A minibinder against a bacterial barstar domain

The starting design was a 75-residue minibinder, modelled with two stretches of its chain lying against a bacterial barstar (barnase inhibitor) domain-containing protein. All structures and outcomes here were computed, and none rests on a binding measurement.

Target sequence: MKKEILIDGSKILDKTSLYTELNNKLMPNEDWKLGESLDAFNDLLYGGFGEINGNEPVRLIWKDFLRMKELFGHDFTLNFYHEKLKYPNSYNNNLIENSIKELNAGTGKTYFEIILEIIADHPNIELVAE

Starting binder sequence: MRIIRDKEKALRILKEAFPDSYFVKQIAKRDDVESIELEIDGNIVIATVKIKGKPPLRRKLINEDGINIEALIEE

The two are predicted to dock like this:
Amino acid sequence: MKKEILIDGSKILDKTSLYTELNNKLMPNEDWKLGESLDAFNDLLYGGFGEINGNEPVRLIWKDFLRMKELFGHDFTLNFYHEKLKYPNSYNNNLIENSIKELNAGTGKTYFEIILEIIADHPNIELVAE
Amino acid sequence: MRIIRDKEKALRILKEAFPDSYFVKQIAKRDDVESIELEIDGNIVIATVKIKGKPPLRRKLINEDGINIEALIEE
Repeated sequence: MKKEILIDGSKILDKTSLYTELNNKLMPNEDWKLGESLDAFNDLLYGGFGEINGNEPVRLIWKDFLRMKELFGHDFTLNFYHEKLKYPNSYNNNLIENSIKELNAGTGKTYFEIILEIIADHPNIELVAE
Repeated sequence: MRIIRDKEKALRILKEAFPDSYFVKQIAKRDDVESIELEIDGNIVIATVKIKGKPPLRRKLINEDGINIEALIEE
């Protein structure tokens, strides 16, 4: 029987609540929490901690998934990059400005599309969009 | 594309660019890491880590936050 993990998209309203839901469903028995980053999400899918054990087959059931496309779409992603430009000592403004340029040109990836790419990089994880 | 083979520099880059990474945290705790190679292309970092007596570990890391890895290389 394939392990099933439910992500309740109806509880996700922003970046913070995304990672709250991920922590609640994939880290319920850990005494630490993921940081709010796509790299942390990618680590989670590699497994070895939390609810995913190594390369075991997993059905990741994501409720209200279509809304995730709109929520973490073009405008969210553009704002995400613009917020980083406020801290030029911490972030590479040239790299971020190029990401903004690509996004405005229609060739860049939204935050949602990056989430999909991350999931697709893990063949043991089956995304079940509901 | 940049390639970093200096273990200490590679680990510093990993720790500064990916502070929330479980993989990076686990590697940083070990005393039996023989080598770390980073392949850096834009926001994508492929880390290949050789641990004594084990097959190499290969991980894709995503610099979503846009940390200036190039500046870290030059330090």

In one stretch, binder F18, S21 and Y22, spanning a loop and the second helix, met target W32, D39, D43 and F49. The other ran from binder R59 in the fourth strand through a loop to N68, passing target Y46, D121, L38, K84, Y91 and N92. Each mutant carried substitutions in the binder and was compared with the baseline, meaning the best design up to that point.

The substitution E64K was predicted to underperform the baseline. Binder E64, in the long loop, had formed a salt bridge with target K15, hydrogen-bonded to Y111 and the L38 backbone, and rested against S37, L38 and F80. Lysine reverses the charge and cannot accept those hydrogen bonds, which may explain the decline, though the mutant could not be placed reliably on the target.

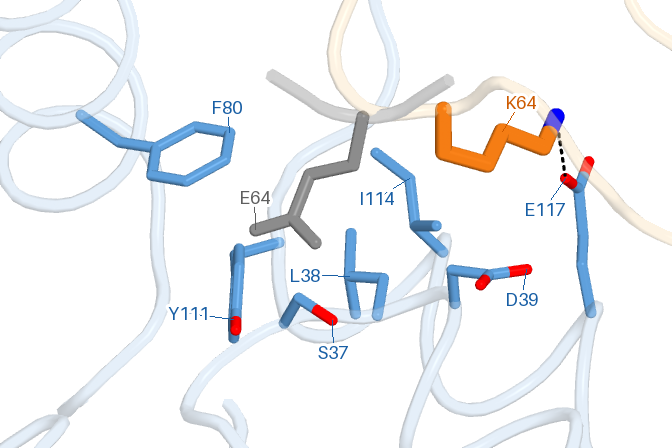
E64K near target L38, F80 and Y111, with the old side chain gray, the new one orange and target residues blue. Throughout, dashed lines are the polar contacts of just the one model drawn; the text follows the consensus of the predictions, so the two can differ.

The D20G/E64D/N68K variant was predicted to bind less strongly. In the binder's loops, D20 had only grazed the target around S37 and A40, and N68 had leaned on target N92. Aspartate at 64 kept the charge but shortened the reach toward target K15 and Y111. With no dependable model of the complex, the three effects could not be separated.

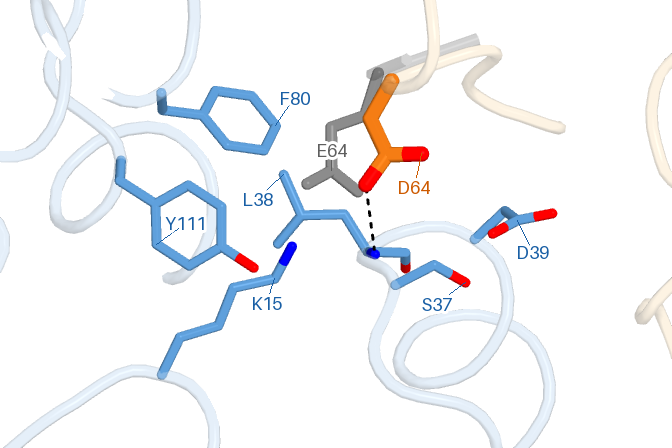
E64D with target K15, S37, L38 and Y111.

Within the binder, the Y22Q change left predicted affinity about where it was. Glutamine still lay against target W32 and F49 and kept the backbone hydrogen bond to D43. Packing on D43 went, as did the contacts of binder F18 with target D39 and binder S21 with target D43. An aromatic ring was apparently dispensable here, and Y22 stayed.

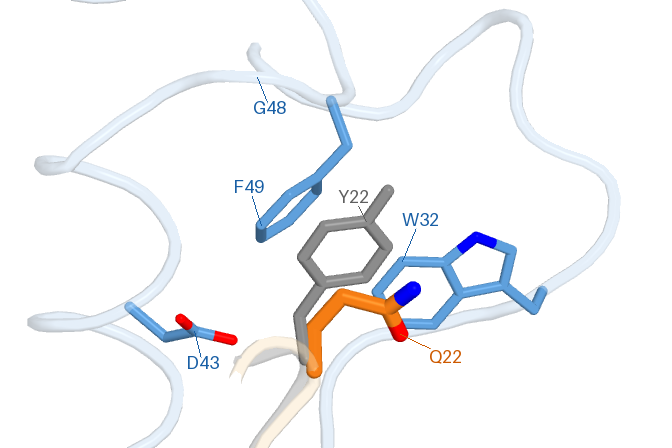
Y22Q beside target W32, D43 and F49.

The set Y22Q/F23M/K60H fell below the baseline in the predictions and gave no trustworthy binding arrangement. Binder F23, in the second helix, had only brushed target D43. Binder K60, on the fourth strand, had paired with target D121 while its backbone hydrogen-bonded to N42 and Y46. Histidine is shorter and mostly uncharged, so loss of the salt bridge is plausible, although F23M or the combination could also be responsible.

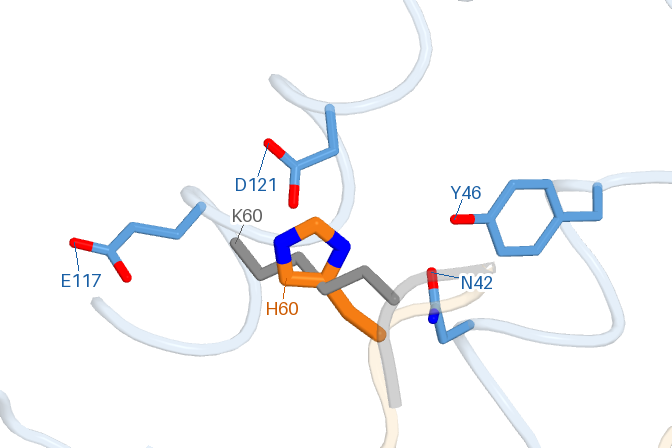
K60H with target N42, Y46, E117 and D121.

The Y22L variant was expected to bind less strongly, and its position on the target was uncertain. Leucine might seem a natural partner for target W32 and F49, yet it fared worse than glutamine. The site may prefer a flat or polar group to a branched hydrocarbon.

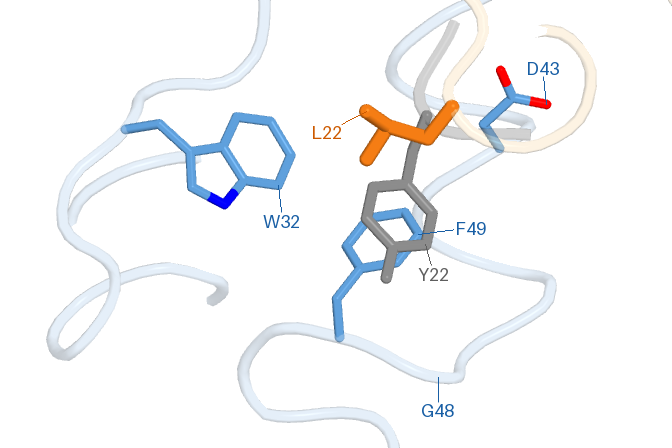
Y22L beside target W32, D43 and F49.

The F23L/K60R/D65Y change decreased the binder's predicted affinity. Arginine preserved the positive charge near target D121, and leucine replaced a ring that had little target contact. Tyrosine removed the charge with which binder loop residue D65 had paired with target K84. That is one possible cause, but no reliable complex emerged to support it.

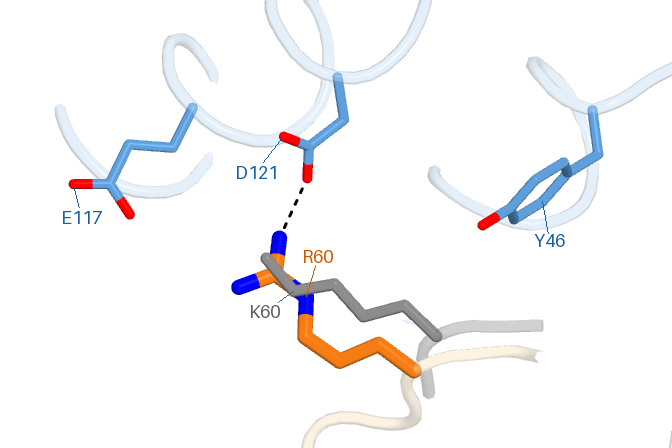
K60R with target Y46, E117 and D121.

The set S21D/E64R/D65P was computed to do worse than the baseline, again without a well-defined placement. Binder S21 had hydrogen-bonded to target D43, which an aspartate would tend to repel. The other substitutions removed the acidic partners of target K15 and K84, and proline also restricts the backbone. Any of these could have contributed.

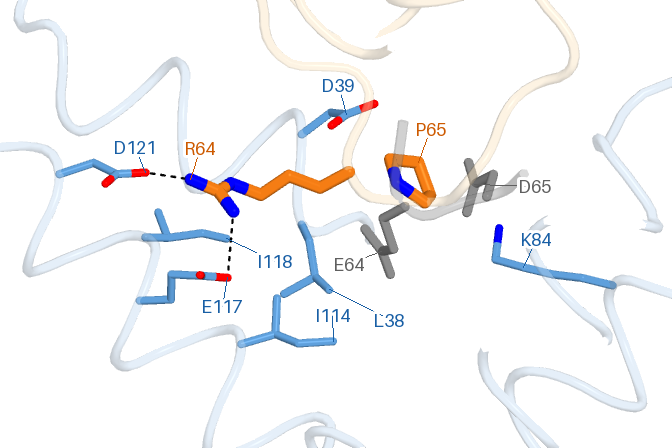
E64R and D65P with target L38, D39, K84 and D121.

The S21R/I44T/N68L variant was predicted to be a weaker binder. Arginine could in principle pair with target D43, but it is far bulkier than serine. Binder I44, in the third strand, had no consistent target contact, while N68L put a nonpolar group beside target N92. The modelled placement was too uncertain to show which mattered.

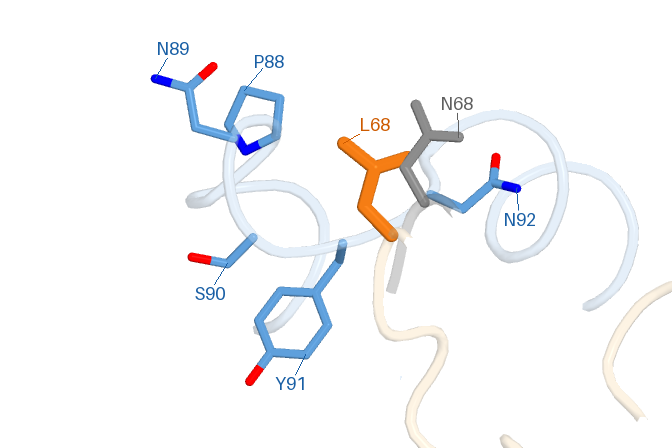
N68L by the target loop from P88 to N92.

The R59A change lowered the binder's expected affinity and left its placement unresolved. Binder R59 had lain against the ring of target Y46. Arginine's long chain and flat tip can cover an aromatic face as alanine cannot, so this packing probably helped hold the fourth strand on the target.

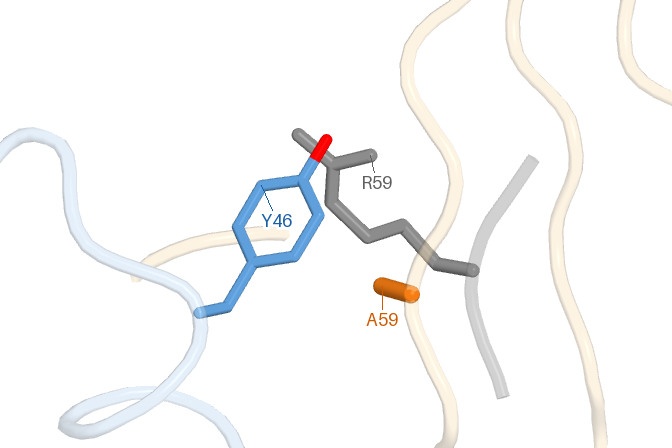
R59A next to target Y46.

The set E64A/D65E/G66I was predicted to outperform the baseline by a wide margin. Binder A64 gave up the bonds to target K15 and Y111, but kept touching L38 and made a backbone hydrogen bond to D39. Binder E65 took over part of the former role of E64, lying against target S37 and F80 and hydrogen-bonding to the L38 backbone, while retaining the salt bridge to K84. Binder I66 kept glycine's backbone bond to target N92 and added nonpolar contact with Y81, L95 and I96.

Further along, binder N68 gained a backbone bond to target S90 and contact with Y91, while binder I62 lost its bond to target D39 and binder Y22 its packing on target D43. The loop seems to have settled into a new fit that covered a hydrophobic patch, though no single substitution could be credited. All three were carried forward as the new baseline.

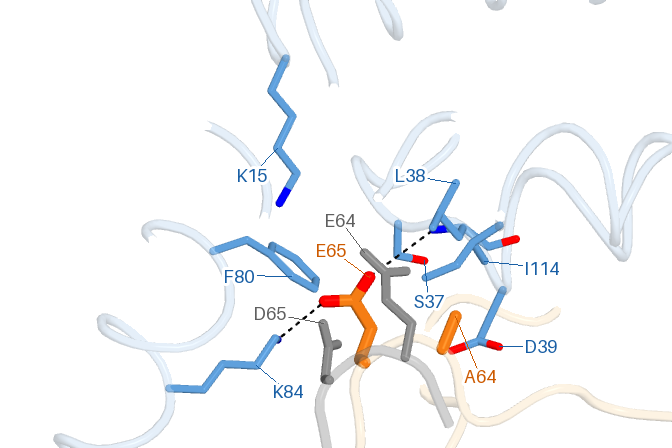
E64A and D65E with target K15, S37, L38, F80 and K84.

The E65F variant was expected to bind more weakly than this baseline. Phenylalanine touched target S37, K84 and Y91, but lost the K84 salt bridge, the hydrogen bonds and the contact with F80. Nonpolar bulk was apparently a poor exchange for a carboxylate between a lysine and a backbone amide.

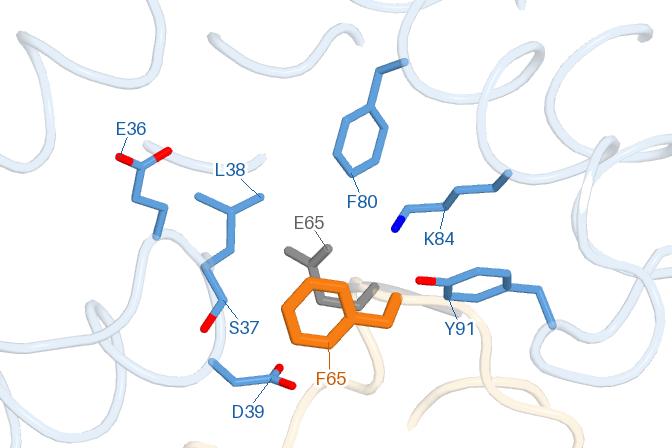
E65F among target S37, L38, F80, K84 and Y91.

Within the binder, the N63D change reduced predicted affinity. Loop residue N63 had made only glancing contact with target D39, and aspartate made no lasting contact at all. The two side chains are nearly the same shape, so repulsion from D39 is a reasonable inference.

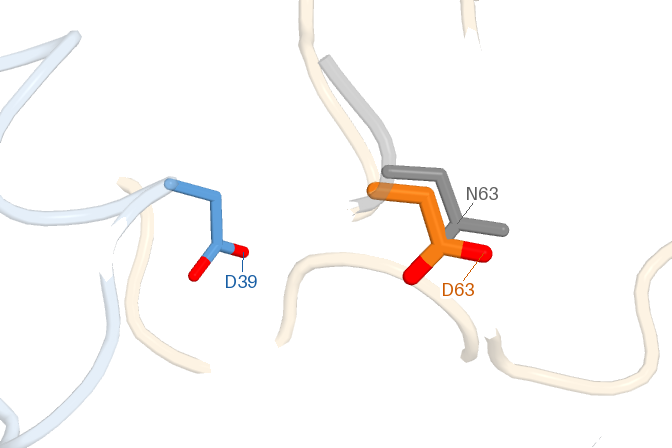
N63D near target D39.

The set N63L/A64E/I66Q fell far short of the baseline in the predictions, with no credible arrangement on the target. It placed leucine near target D39 and a polar group at the Y81, L95 and I96 patch. It also restored binder E64 beside E65, where the two acids may have competed for the site at target L38. This result alone could not apportion the loss.

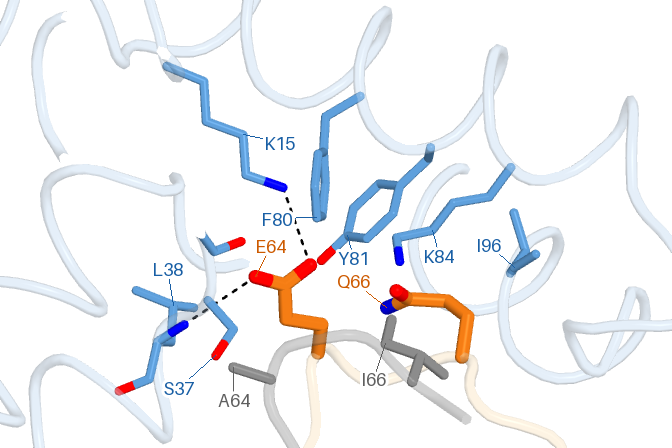
I66Q and A64E with target K15, L38, F80, Y81 and I96.

The D20S/I66T/I67V variant was modelled as binding less strongly. Binder T66 still reached target I96 and bonded to the N92 backbone, but no longer covered Y81 or L95. Binder V67 only skimmed target Y91, on which isoleucine had rested, and binder S20 lost the aspartate's contact with target G35. The bond from binder A64 to target D39 also went. Smaller side chains seem to have loosened the fit overall.

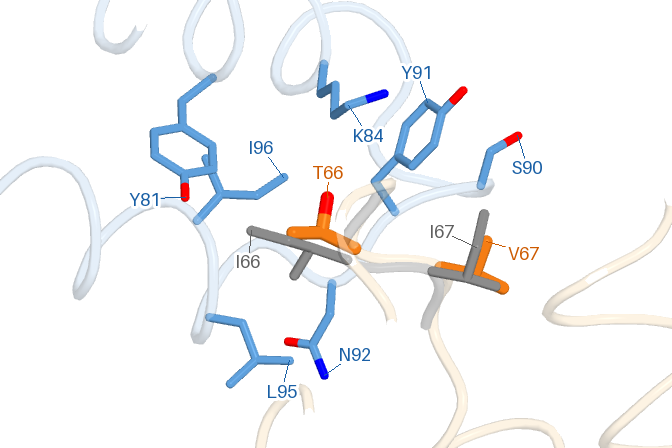
I66T and I67V with target Y81, Y91, L95 and I96.

The I66G change decreased the binder's computed affinity. The backbone bond to target N92 survived, but packing on Y81, L95 and I96 vanished, along with the bond from binder A64 to target D39. This single reversion indicated that the isoleucine side chain contributed, probably by covering the patch and steadying the loop.

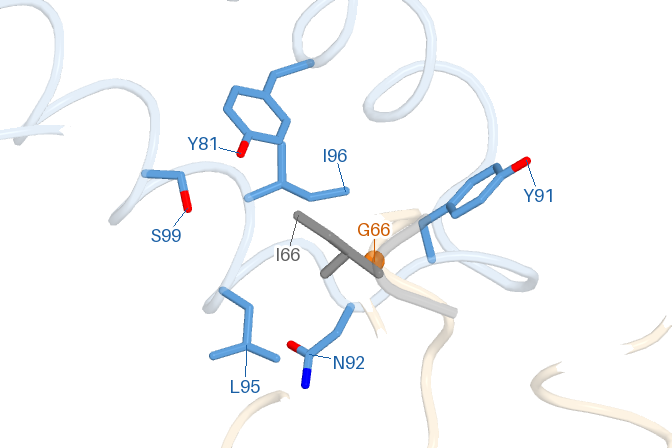
I66G facing target Y81, N92, L95 and I96.

The substitution I66Q was predicted to roughly match the baseline, which kept I66. Glutamine missed target L95 but maintained contact with Y81 and I96 and the backbone bond to N92. Sufficient reach therefore seemed to matter more than a wholly nonpolar side chain. The large drop with N63L/A64E/I66Q probably arose from the other two substitutions or from the combination.

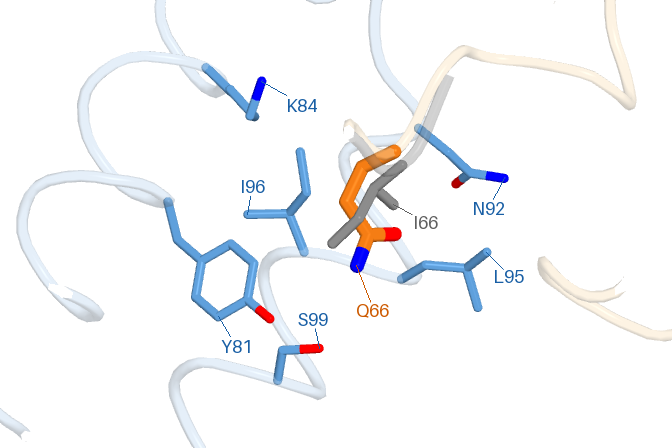
I66Q facing target Y81, N92, L95 and I96.

The Y22H variant was predicted to bind more strongly, and it became the baseline. Like tyrosine, histidine lay against target W32 and F49 with a backbone hydrogen bond to D43. The only addition was a distant contact between binder N43 and target L95, so the contacts offered little explanation. A compact, polar ring may suit this aromatic site at the edge of an acidic surface.

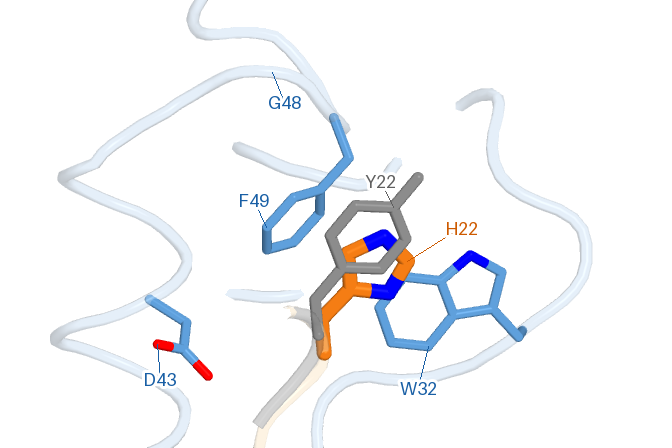
Y22H beside target W32, D43 and F49.

Within the binder, the S21L change greatly increased predicted affinity and was carried forward. Leucine traded serine's hydrogen bond to target D43 for packing across D39, A40 and D43, and the backbone of binder F23 now bonded to D43. Binder F18, D20 and N43 lost their packing on target D39, G35 and L95, respectively. Leucine probably covered the small A40 and the carbon portions of the flanking aspartates, while the backbone met the need of D43 for a polar partner.

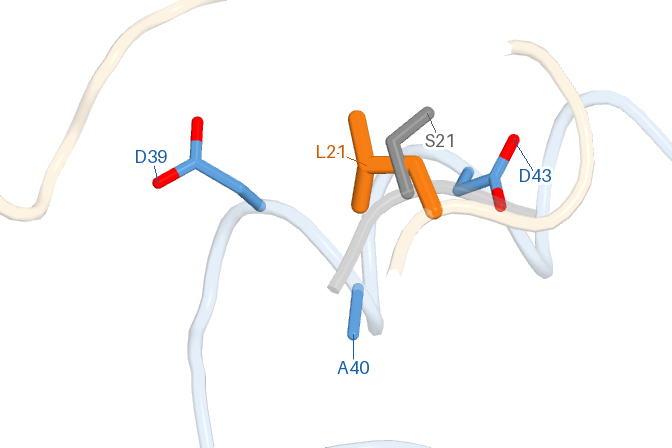
S21L with target D39, A40 and D43.

The set F18Y/L61M/I66L was computed to perform far worse than the baseline. Binder Y18 rested on target D39, which phenylalanine had only grazed, and binder M61, on the fourth strand, lightly touched target D39 and N42. Binder L66 had the same partners as isoleucine, and an unfavorable approach of binder E65 to target D39 disappeared. These contacts did not account for the drop.

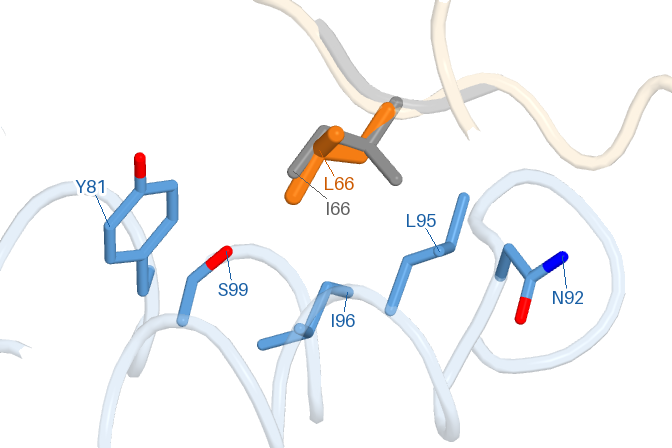
I66L facing target Y81, N92, L95 and I96.

The best design overall was S21L/Y22H/E64A/D65E/G66I, predicted to bind far better than the starting design, with a confidently modelled interface.

Final binder sequence: MRIIRDKEKALRILKEAFPDLHFVKQIAKRDDVESIELEIDGNIVIATVKIKGKPPLRRKLINAEIINIEALIEE

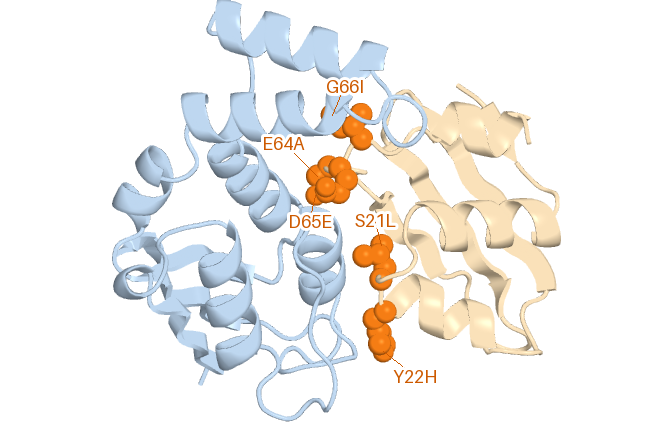
The final complex, with the target pale blue, the binder pale orange and side chains that differ from the start as orange spheres.

Against this target, the predictions favored leucine at binder position 21, covering target D39, A40 and D43, and histidine at 22, against target W32 and F49. They favored keeping binder R59 on target Y46, and binder K60 remained paired with target D121, although it was never varied alone. In the binder's long loop, the preferred combination was a small A64 by target L38, an acidic E65 reaching target K84, and a side chain at 66 large enough to meet target Y81 and I96, either isoleucine or glutamine. Binder I62 and I67 added packing on target I118 and Y91, and binder backbone groups hydrogen-bonded to target D39, N42, D43, Y46, K84, S90 and N92.

The predictions disfavored leucine at binder position 22, alanine at 59, aspartate at 63 beside target D39, phenylalanine at 65 and glycine at 66. Lysine at 64 was also disfavored in the starting loop. Although much of this target surface is acidic, no mutant that introduced lysine or arginine improved, and the large predicted gains came with added nonpolar packing alongside backbone hydrogen bonds.